# Tuning a nanobody against a DUF2007 protein

The starting design is a 115-residue nanobody that sits across a strand, a loop and a helical face of its target, a DUF2007 domain-containing protein from Schleiferiaceae. Every structure and binding effect here is predicted by computer rather than measured.

Target sequence: MEVKDIENQWIHLASVGSHSEALVICSKLESAGIKTYIKDQHVSTLLGPGVSGFNIDIYVMLQDYEKALDIYYDEVR

Starting binder: EVQLVESGGGLVQAGESLRLSCAASGSISNINLMGWYRQPPGKQREGVAAINRADNTVYAESVKGRFAISKANAKNTVYLQMNSLRPEDTAVYYCKVNIGLDSYWGQGTQVTVSS

Structure prediction before any mutation:
Amino acid sequence: MEVKDIENQWIHLASVGSHSEALVICSKLESAGIKTYIKDQHVSTLLGPGVSGFNIDIYVMLQDYEKALDIYYDEVR
Amino acid sequence: EVQLVESGGGLVQAGESLRLSCAASGSISNINLMGWYRQPPGKQREGVAAINRADNTVYAESVKGRFAISKANAKNTVYLQMNSLRPEDTAVYYCKVNIGLDSYWGQGTQVTVSS
């Protein structure tokens, strides 16, 4: 049983400001056959100049990264 | 119209280090993902490491703890620091970059690790 090592690892796709926005994006990705993973982050520990309110990270496998970017940009236009 | 130039390969002894570089030039808009792949003699090309725009990294299990990927955004350049090299790391190393929704490959640089 061989799985491409790096291609099946999770990589960050995007950060969004709400769980509901993340769910919409992940639903669209999953309907296109792309597995997703959502990670909640504590915004208060990472607040910096000009970066606030992003606390939901969306991950996809590396093999799906290019297709996932296409779907993501289409969704957030 | 995008060109990738790898450098830093060579012949080294087991346990030594090398640092690979890959500079992207040409009509470059936004680099979403940069990575390193390798093709060992007689084997298929395999992924080594990748880094995205947000500095998230992934590594092949066989290189974790020994290799480190990094980038210099101002130079559109990705690096691979390879420490504690082993003969099984012998391969042609290729960089890959994703610009927009397109991917580009370098010509490759030979890394040979002798025992």
């Amino acid at each position: 049983m061989e799985v491409k090592d790096i291609e099946n690892q999770w990589i960050h796709l995007a950060s969004v400001g709400s769980h509901s926005e993340a769910l919409v994006i992940c639903s669209k990705l999953e309907s296109a056959g792309i597995k997703t993973y959502i990670k909640d982050q504590h915004v208060s520990t990472l607040l910096g100049p000009g970066v606030s309110g992003f606390n939901i990270d969306i991950y996809v496998m590396l093999q799906d990264y290019e297709k996932a970017l296409d779907i993501y940009y289409d969704e957030v236009r | 119209e995008v060109q990738l130039v790898e450098s830093g390969g060579g012949l080294v002894q087991a346990g030594e280090s090398l640092r690979l570089s890959c500079a992207a030039s040409g009509s470059i808009s936004n680099i979403n993902l940069m990575g390193w792949y390798r093709q060992p003699p007689g084997k298929q090309r395999e992924g080594v490491a990748a880094i995205n725009r947000a500095d998230n990294t992934v590594y092949a299990e066989s290189v974790k703890g020994r290799f480190a990927i990094s980038k210099a955004n101002a130079k559109n350049t990705v690096y691979l620091q390879m420490n504690s090299l082993r003969p099984e790391d012998t391969a042609v190393y290729y960089c890959k970059v994703n610009i927009g929704l397109d991917s580009y490959w370098g010509q490759g640089t030979q890394v040979t690790v002798s025992s």

Numbering runs sequentially along each chain, with no antibody scheme applied.

In the binder's CDR2, Asn52 lies against target Ile11 and Tyr65 and hydrogen-bonds to the backbone of target His12. Binder Asn56 also touches that histidine, while binder Val58 meets target Ile6, Gln9 and Ile11. CDR1 and CDR3 cover the helical face, and the binder's framework Tyr37 hydrogen-bonds to target Glu7.

Each step makes substitutions in the best design so far, called the reference.

## Step 1: Y59Q

How would Y59Q change the binder's engagement with the target?

Prediction: It leaves engagement about the same, so the reference stands.

Binder Tyr59 hydrogen-bonds to target Gln9 through its backbone, and glutamine does likewise. A bond made by the main chain probably depends little on the side chain.

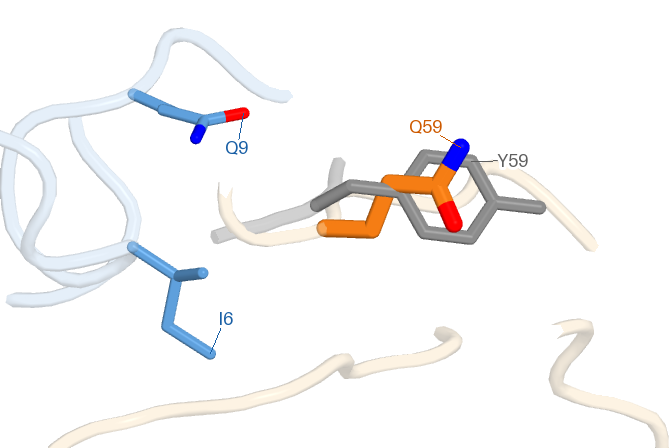
Y59Q beside target Ile6 and Gln9, with the old side chain gray, the new one orange and target residues blue. Only one of the repeated predictions is pictured each time, with dashes for its possible hydrogen bonds; the description keeps to bonds found in a majority of the models.

## Step 2: A54L

Does binding get worse or better with A54L?

Prediction: Better, most likely. This becomes the reference.

Ala54, in the binder's CDR2, has no lasting contact, whereas leucine reaches target His12. Nearby, binder Asn56 gains contact with target Ile11 and a hydrogen bond to the target's His12 backbone. The longer nonpolar side chain may both cover the histidine ring and settle the loop against the strand.

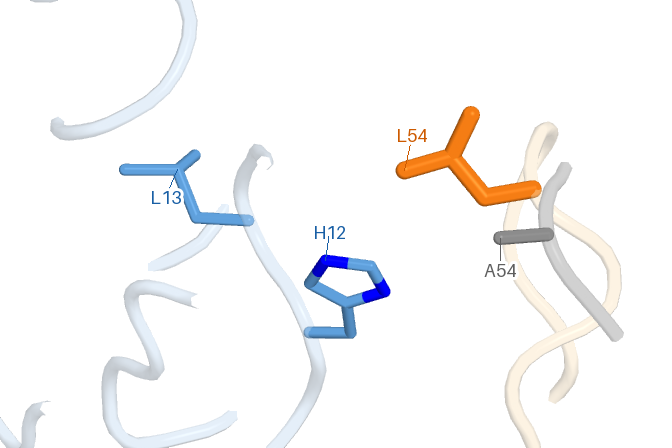
A54L with target His12 and Leu13.

## Step 3: V58H

What does V58H do to the binder's affinity?

Prediction: It lowers it, and valine stays.

Binder Val58 rests against target Ile6, Gln9 and Ile11. With histidine, the nanobody docks differently: the new residue hydrogen-bonds to the backbone of target Leu13 and touches target Ala14 and Phe54. A larger, polar ring seems a poor match for the site valine occupies.

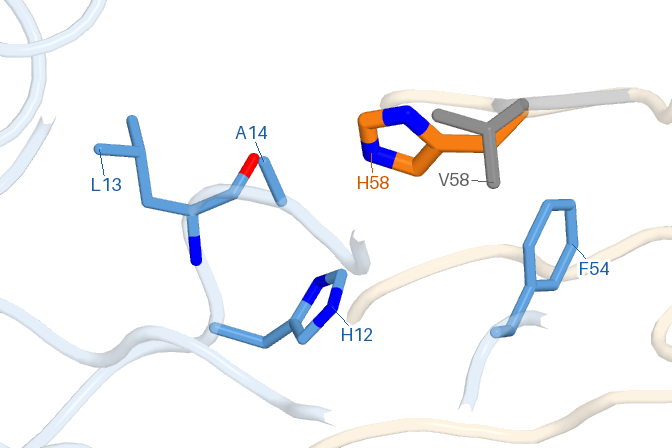
V58H with target His12, Leu13, Ala14 and Phe54, the old binder laid onto the new pose.

## Step 4: L33I

Where does L33I stand relative to the reference in binding the target?

Prediction: About level, so leucine is retained.

Leu33, in the binder's CDR1, nestles against target Leu62 and Tyr65. Isoleucine keeps both partners, suggesting that this hydrophobic patch accepts either branching pattern.

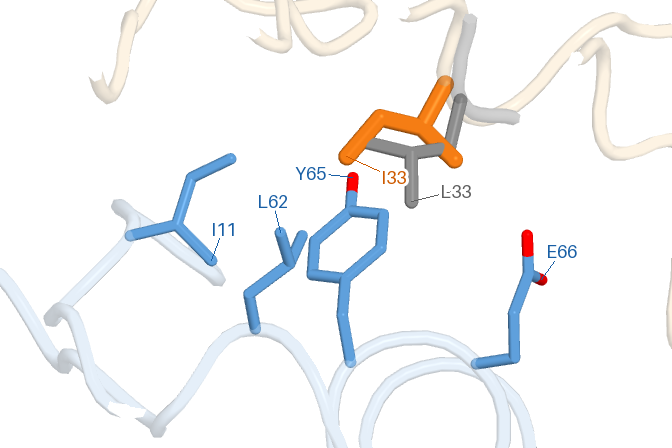
L33I with target Ile11, Leu62, Tyr65 and Glu66.

## Step 5: R53V

What is the effect of R53V on binding?

Prediction: Neutral. The reference is unchanged.

Binder Arg53 hydrogen-bonds to target Tyr73 on the helical face. Valine gives that up and only grazes target Tyr65, so the bond appears to contribute little, perhaps because water can satisfy the same groups.

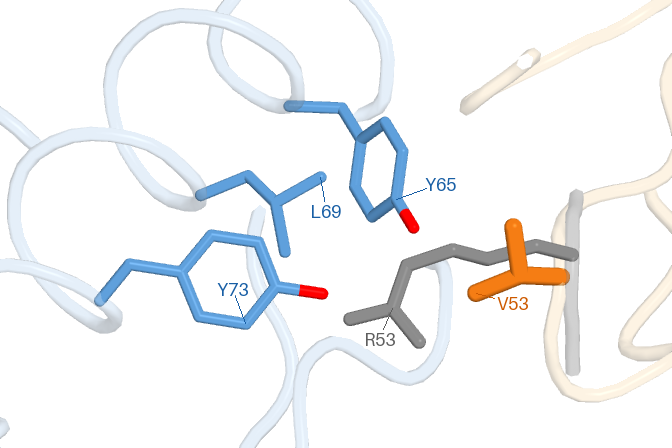
R53V with target Tyr65, Leu69 and Tyr73.

## Step 6: L33M + R53P

What is the verdict on L33M + R53P?

Prediction: Unfavourable; binding goes down, and neither is kept.

Binder Met33 keeps leucine's partners and adds target Ile11, while binder Pro53 loses the bond to target Tyr73. Other contacts appear, including a salt bridge from binder Lys96 to target Glu66, but binder Ala50 leaves target Leu62. Proline may constrain CDR2, or methionine may shift the fit; the pair does not separate these possibilities.

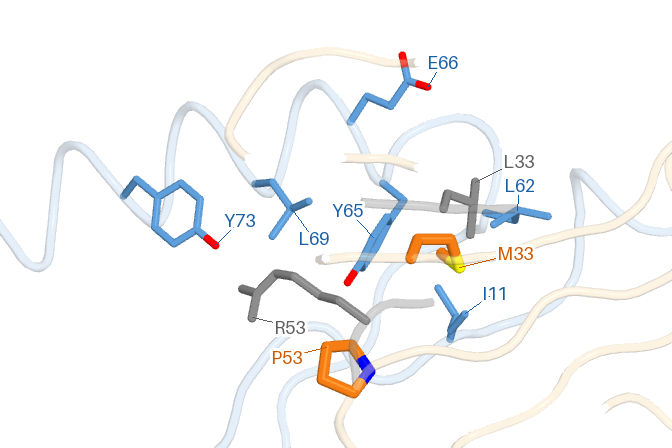
L33M + R53P with target Ile11, Leu62, Tyr65, Glu66, Leu69 and Tyr73.

## Step 7: N30H + N56T

How would N30H + N56T change engagement with the target?

Prediction: It strengthens engagement, and both substitutions enter the reference.

Binder position 30 makes no stable contact before or after. Binder Thr56 still touches target Ile11 and His12 but lacks asparagine's hydrogen bond, while the backbone of binder Asn32 gains one to target Tyr65. This exchange does not clearly explain the gain, and neither substitution can take the credit alone.

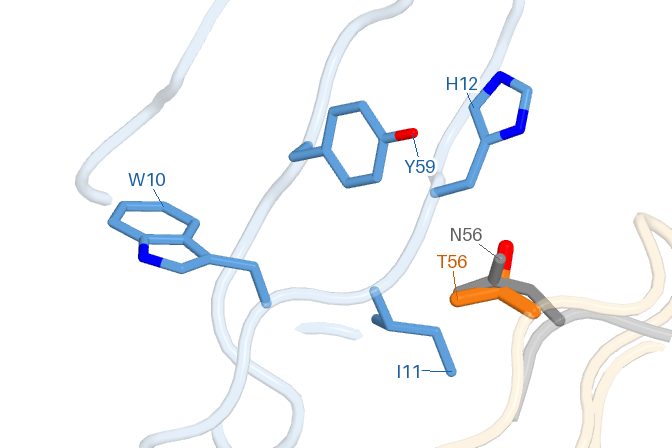
N56T with target Trp10, Ile11, His12 and Tyr59.

## Step 8: N52Y

Is binding worse or better with N52Y?

Prediction: Much worse, most likely. Asparagine stays.

Binder Asn52 fits against target Ile11 and Tyr65, hydrogen-bonding to that tyrosine and to the target's His12 backbone. The variant cannot be placed reliably on the target, so its contacts are unknown. A bulky ring probably cannot reproduce the small amide's fit between strand and helix.

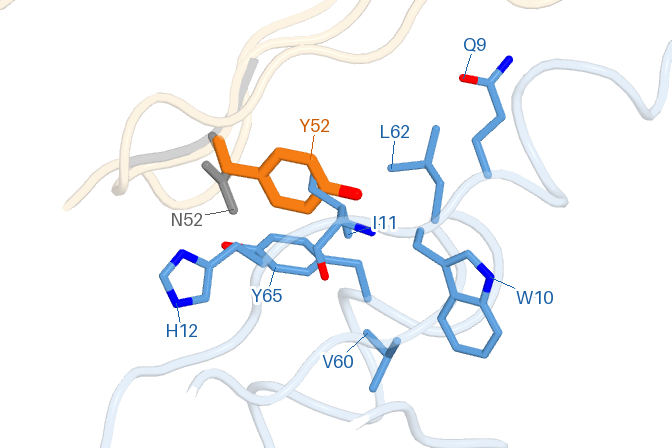
N52Y laid onto the earlier design's pose, with target Gln9, Trp10, Ile11, His12, Val60, Leu62 and Tyr65.

## Step 9: L33F + D55G

What does L33F + D55G do to affinity?

Prediction: It lowers it, so the pair is dropped.

Binder Phe33 adds target Ile11 to leucine's contacts, but binder Tyr37 loses its hydrogen bond to target Glu7. Binder position 55 has no consistent partner either way. The ring may nudge the framework away, or glycine may loosen CDR2; either could be responsible.

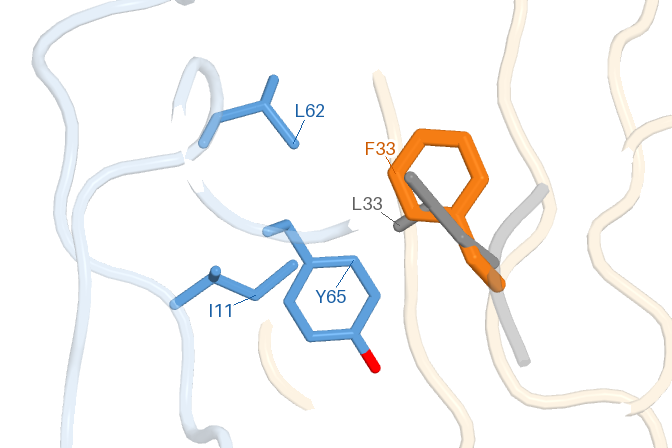
L33F with target Ile11, Leu62 and Tyr65.

## Step 10: H30Y

Where does H30Y place the binder relative to the reference?

Prediction: Roughly level in binding, and histidine remains.

Binder His30 has no settled contact, and tyrosine only brushes target Tyr73. Binder Thr56 gains a bond to the target's His12 backbone, and binder Glu61 meets target Lys4, yet these additions bring no clear benefit.

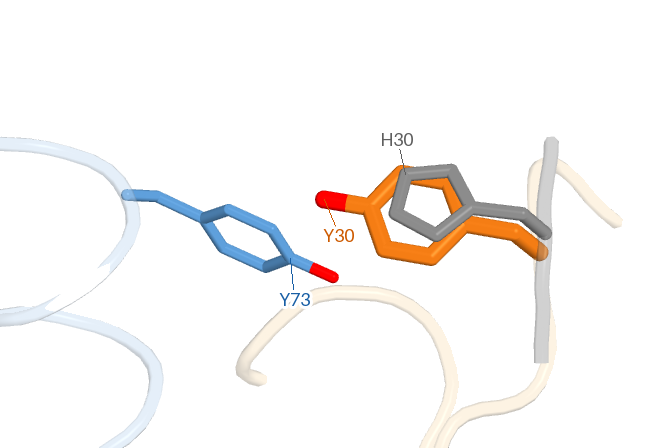
H30Y with target Tyr73.

## Step 11: V58G

Put briefly, what is the effect of V58G on binding?

Prediction: Strongly negative. Valine is retained.

Glycine removes the binder side chain that leans on target Ile6 and Gln9, and no dependable binding arrangement emerges. Lost packing and added backbone freedom are both plausible causes. Together with V58H, this suggests a site that is particular about size.

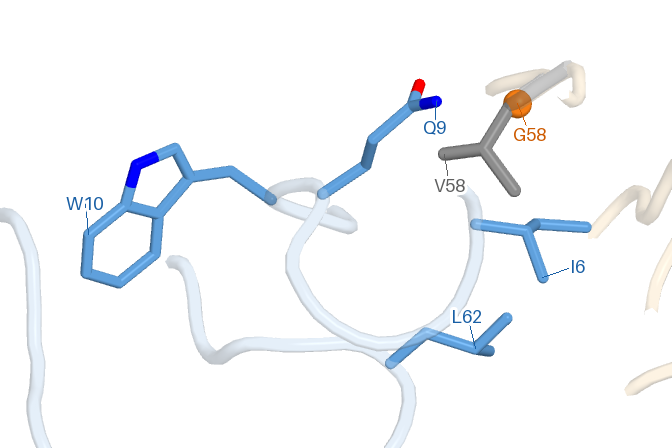
V58G laid onto the earlier design's pose, with target Ile6, Gln9, Trp10 and Leu62.

## Step 12: T56S

What verdict does T56S earn?

Prediction: Favourable; binding goes up, and serine joins the reference.

Binder Thr56 touches target Ile11 and His12. Serine lets go of the isoleucine but stays against the histidine and hydrogen-bonds to its backbone. Shedding a methyl group may let the hydroxyl approach the strand more comfortably. The bond alone is unlikely to explain it, since threonine makes one in step 10 without a gain.

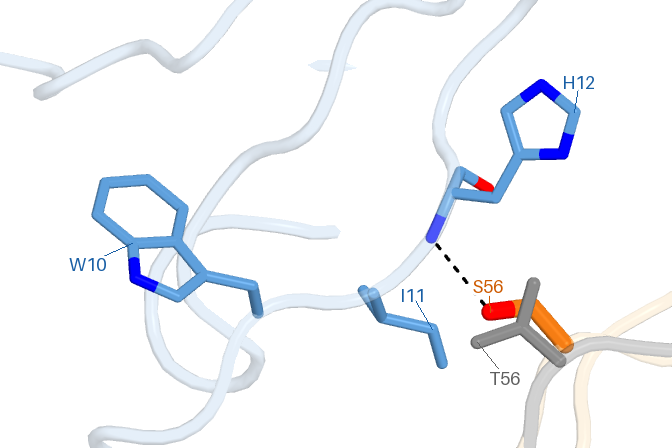
T56S with target Trp10, Ile11 and His12.

## Step 13: N98H + S103N

How would N98H + S103N alter engagement?

Prediction: It leaves engagement essentially unchanged, and neither is adopted.

In the binder's CDR3, His98 still touches target Glu66 but loses asparagine's hydrogen bond. Binder Asn103 bonds to that glutamate, which serine only skimmed, and binder Lys96 forms a salt bridge with it. Meanwhile, binder Leu101 leaves target Asp70. The gains and losses seem to cancel.

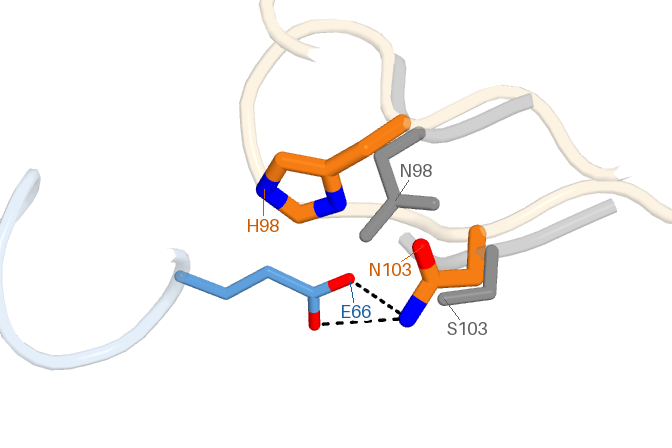
N98H + S103N with target Glu66.

## Step 14: S56N + V58I

Does S56N + V58I make binding worse or better?

Prediction: Far worse, most likely. The reference holds.

Binder Asn56 touches target His12 without serine's hydrogen bond. Binder Ile58 keeps target Ile6 but trades target Gln9 for Leu62, which binder Ala50 no longer reaches. Asparagine undoes the earlier changes at 56, and isoleucine's extra carbon may crowd the interface, but their shares of the loss are unknown.

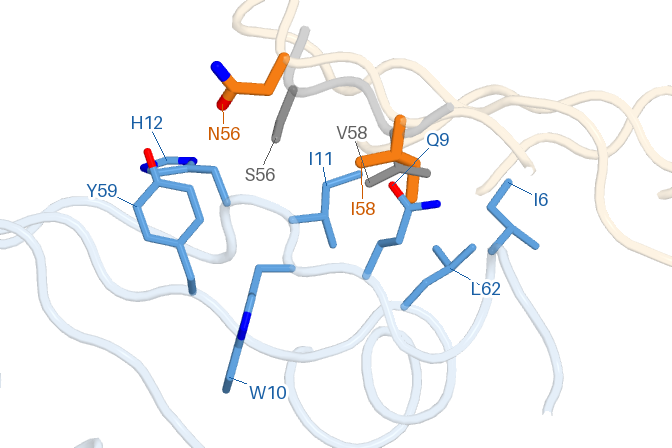
S56N + V58I with target Ile6, Gln9, Trp10, Ile11, His12, Tyr59 and Leu62.

## Step 15: L33T + L101N

What does L33T + L101N do to affinity?

Prediction: Nothing meaningful; affinity holds steady, and both leucines stay.

Binder Thr33 keeps target Tyr65 but loses target Leu62, as does binder Ala50. Binder Asn101 makes only glancing contact with target Asp70, where leucine sat closely. Binder Asn32 now touches and hydrogen-bonds to target Glu66, which may compensate.

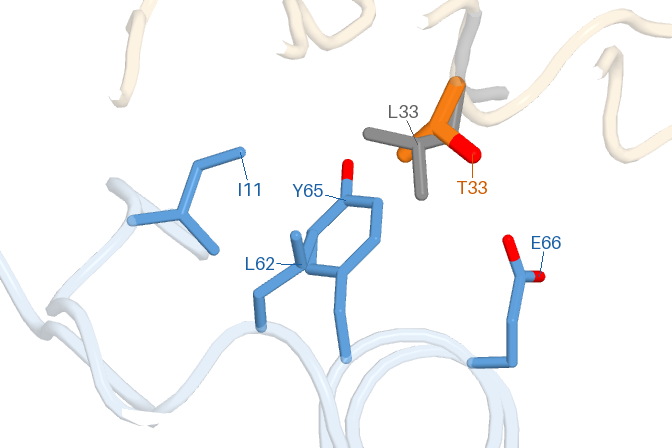
L33T with target Ile11, Leu62, Tyr65 and Glu66.

## Step 16: N52H + L54G

Where does N52H + L54G stand against the reference for binding?

Prediction: Far behind, so neither is carried forward.

Binder His52 keeps the bond to the target's His12 backbone and adds contacts with that residue, but loses the hydrogen bond to target Tyr65. Binder Gly54 scarcely reaches the histidine that leucine covered. Binder Leu33 and Ala50 both leave target Leu62, and binder Tyr37 loses its bond to target Glu7. Removing Leu54 probably costs something, given step 2, and a ring at 52 may also displace the binder.

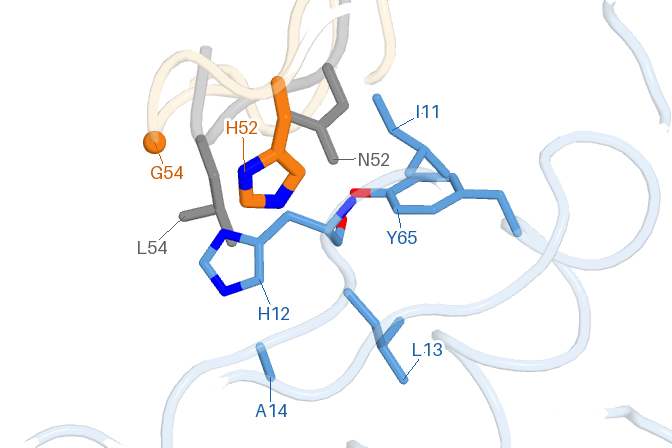
N52H + L54G with target Ile11, His12, Leu13, Ala14 and Tyr65.

## The final design

The best design is the reference from step 12, which differs from the start by N30H + A54L + N56S. It is predicted to bind far better than the starting nanobody, with moderate confidence in the modelled interface.

Final binder: EVQLVESGGGLVQAGESLRLSCAASGSISHINLMGWYRQPPGKQREGVAAINRLDSTVYAESVKGRFAISKANAKNTVYLQMNSLRPEDTAVYYCKVNIGLDSYWGQGTQVTVSS

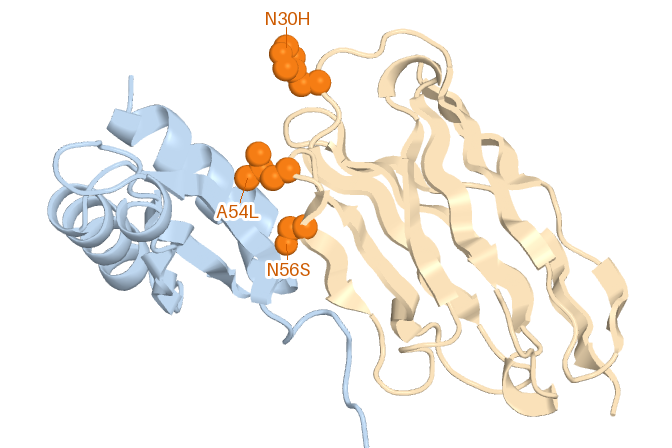
The final complex, with the target pale blue, the binder pale orange and side chains that differ from the start as orange spheres.

## What this target wants

The predictions favour a close fit between the binder's CDR2 and the target strand around Ile11 and His12. On the binder, that means a compact amide at 52 to bridge strand and helix, leucine at 54 to cover the target histidine, serine's small hydroxyl at 56 to bond with its backbone, and valine at 58 against target Ile6 and Gln9.

Binder positions 30, 53 and 59 and the CDR3 sites tested look more forgiving. At binder position 33, leucine or isoleucine suits target Leu62 and Tyr65, and threonine is tolerated in the pair tried. Binder Tyr37's bond to target Glu7 seems worth preserving, since the variants that lose it fall behind.

The predictions argue against rings at binder position 52 and against glycine or histidine at 58. Isoleucine at 58, proline at 53, glycine at 54 or 55, and methionine or phenylalanine at 33 also deserve caution, though each, like histidine at 52, appears only in a pair. Preserving the CDR2 fit appears to matter more than adding contacts elsewhere.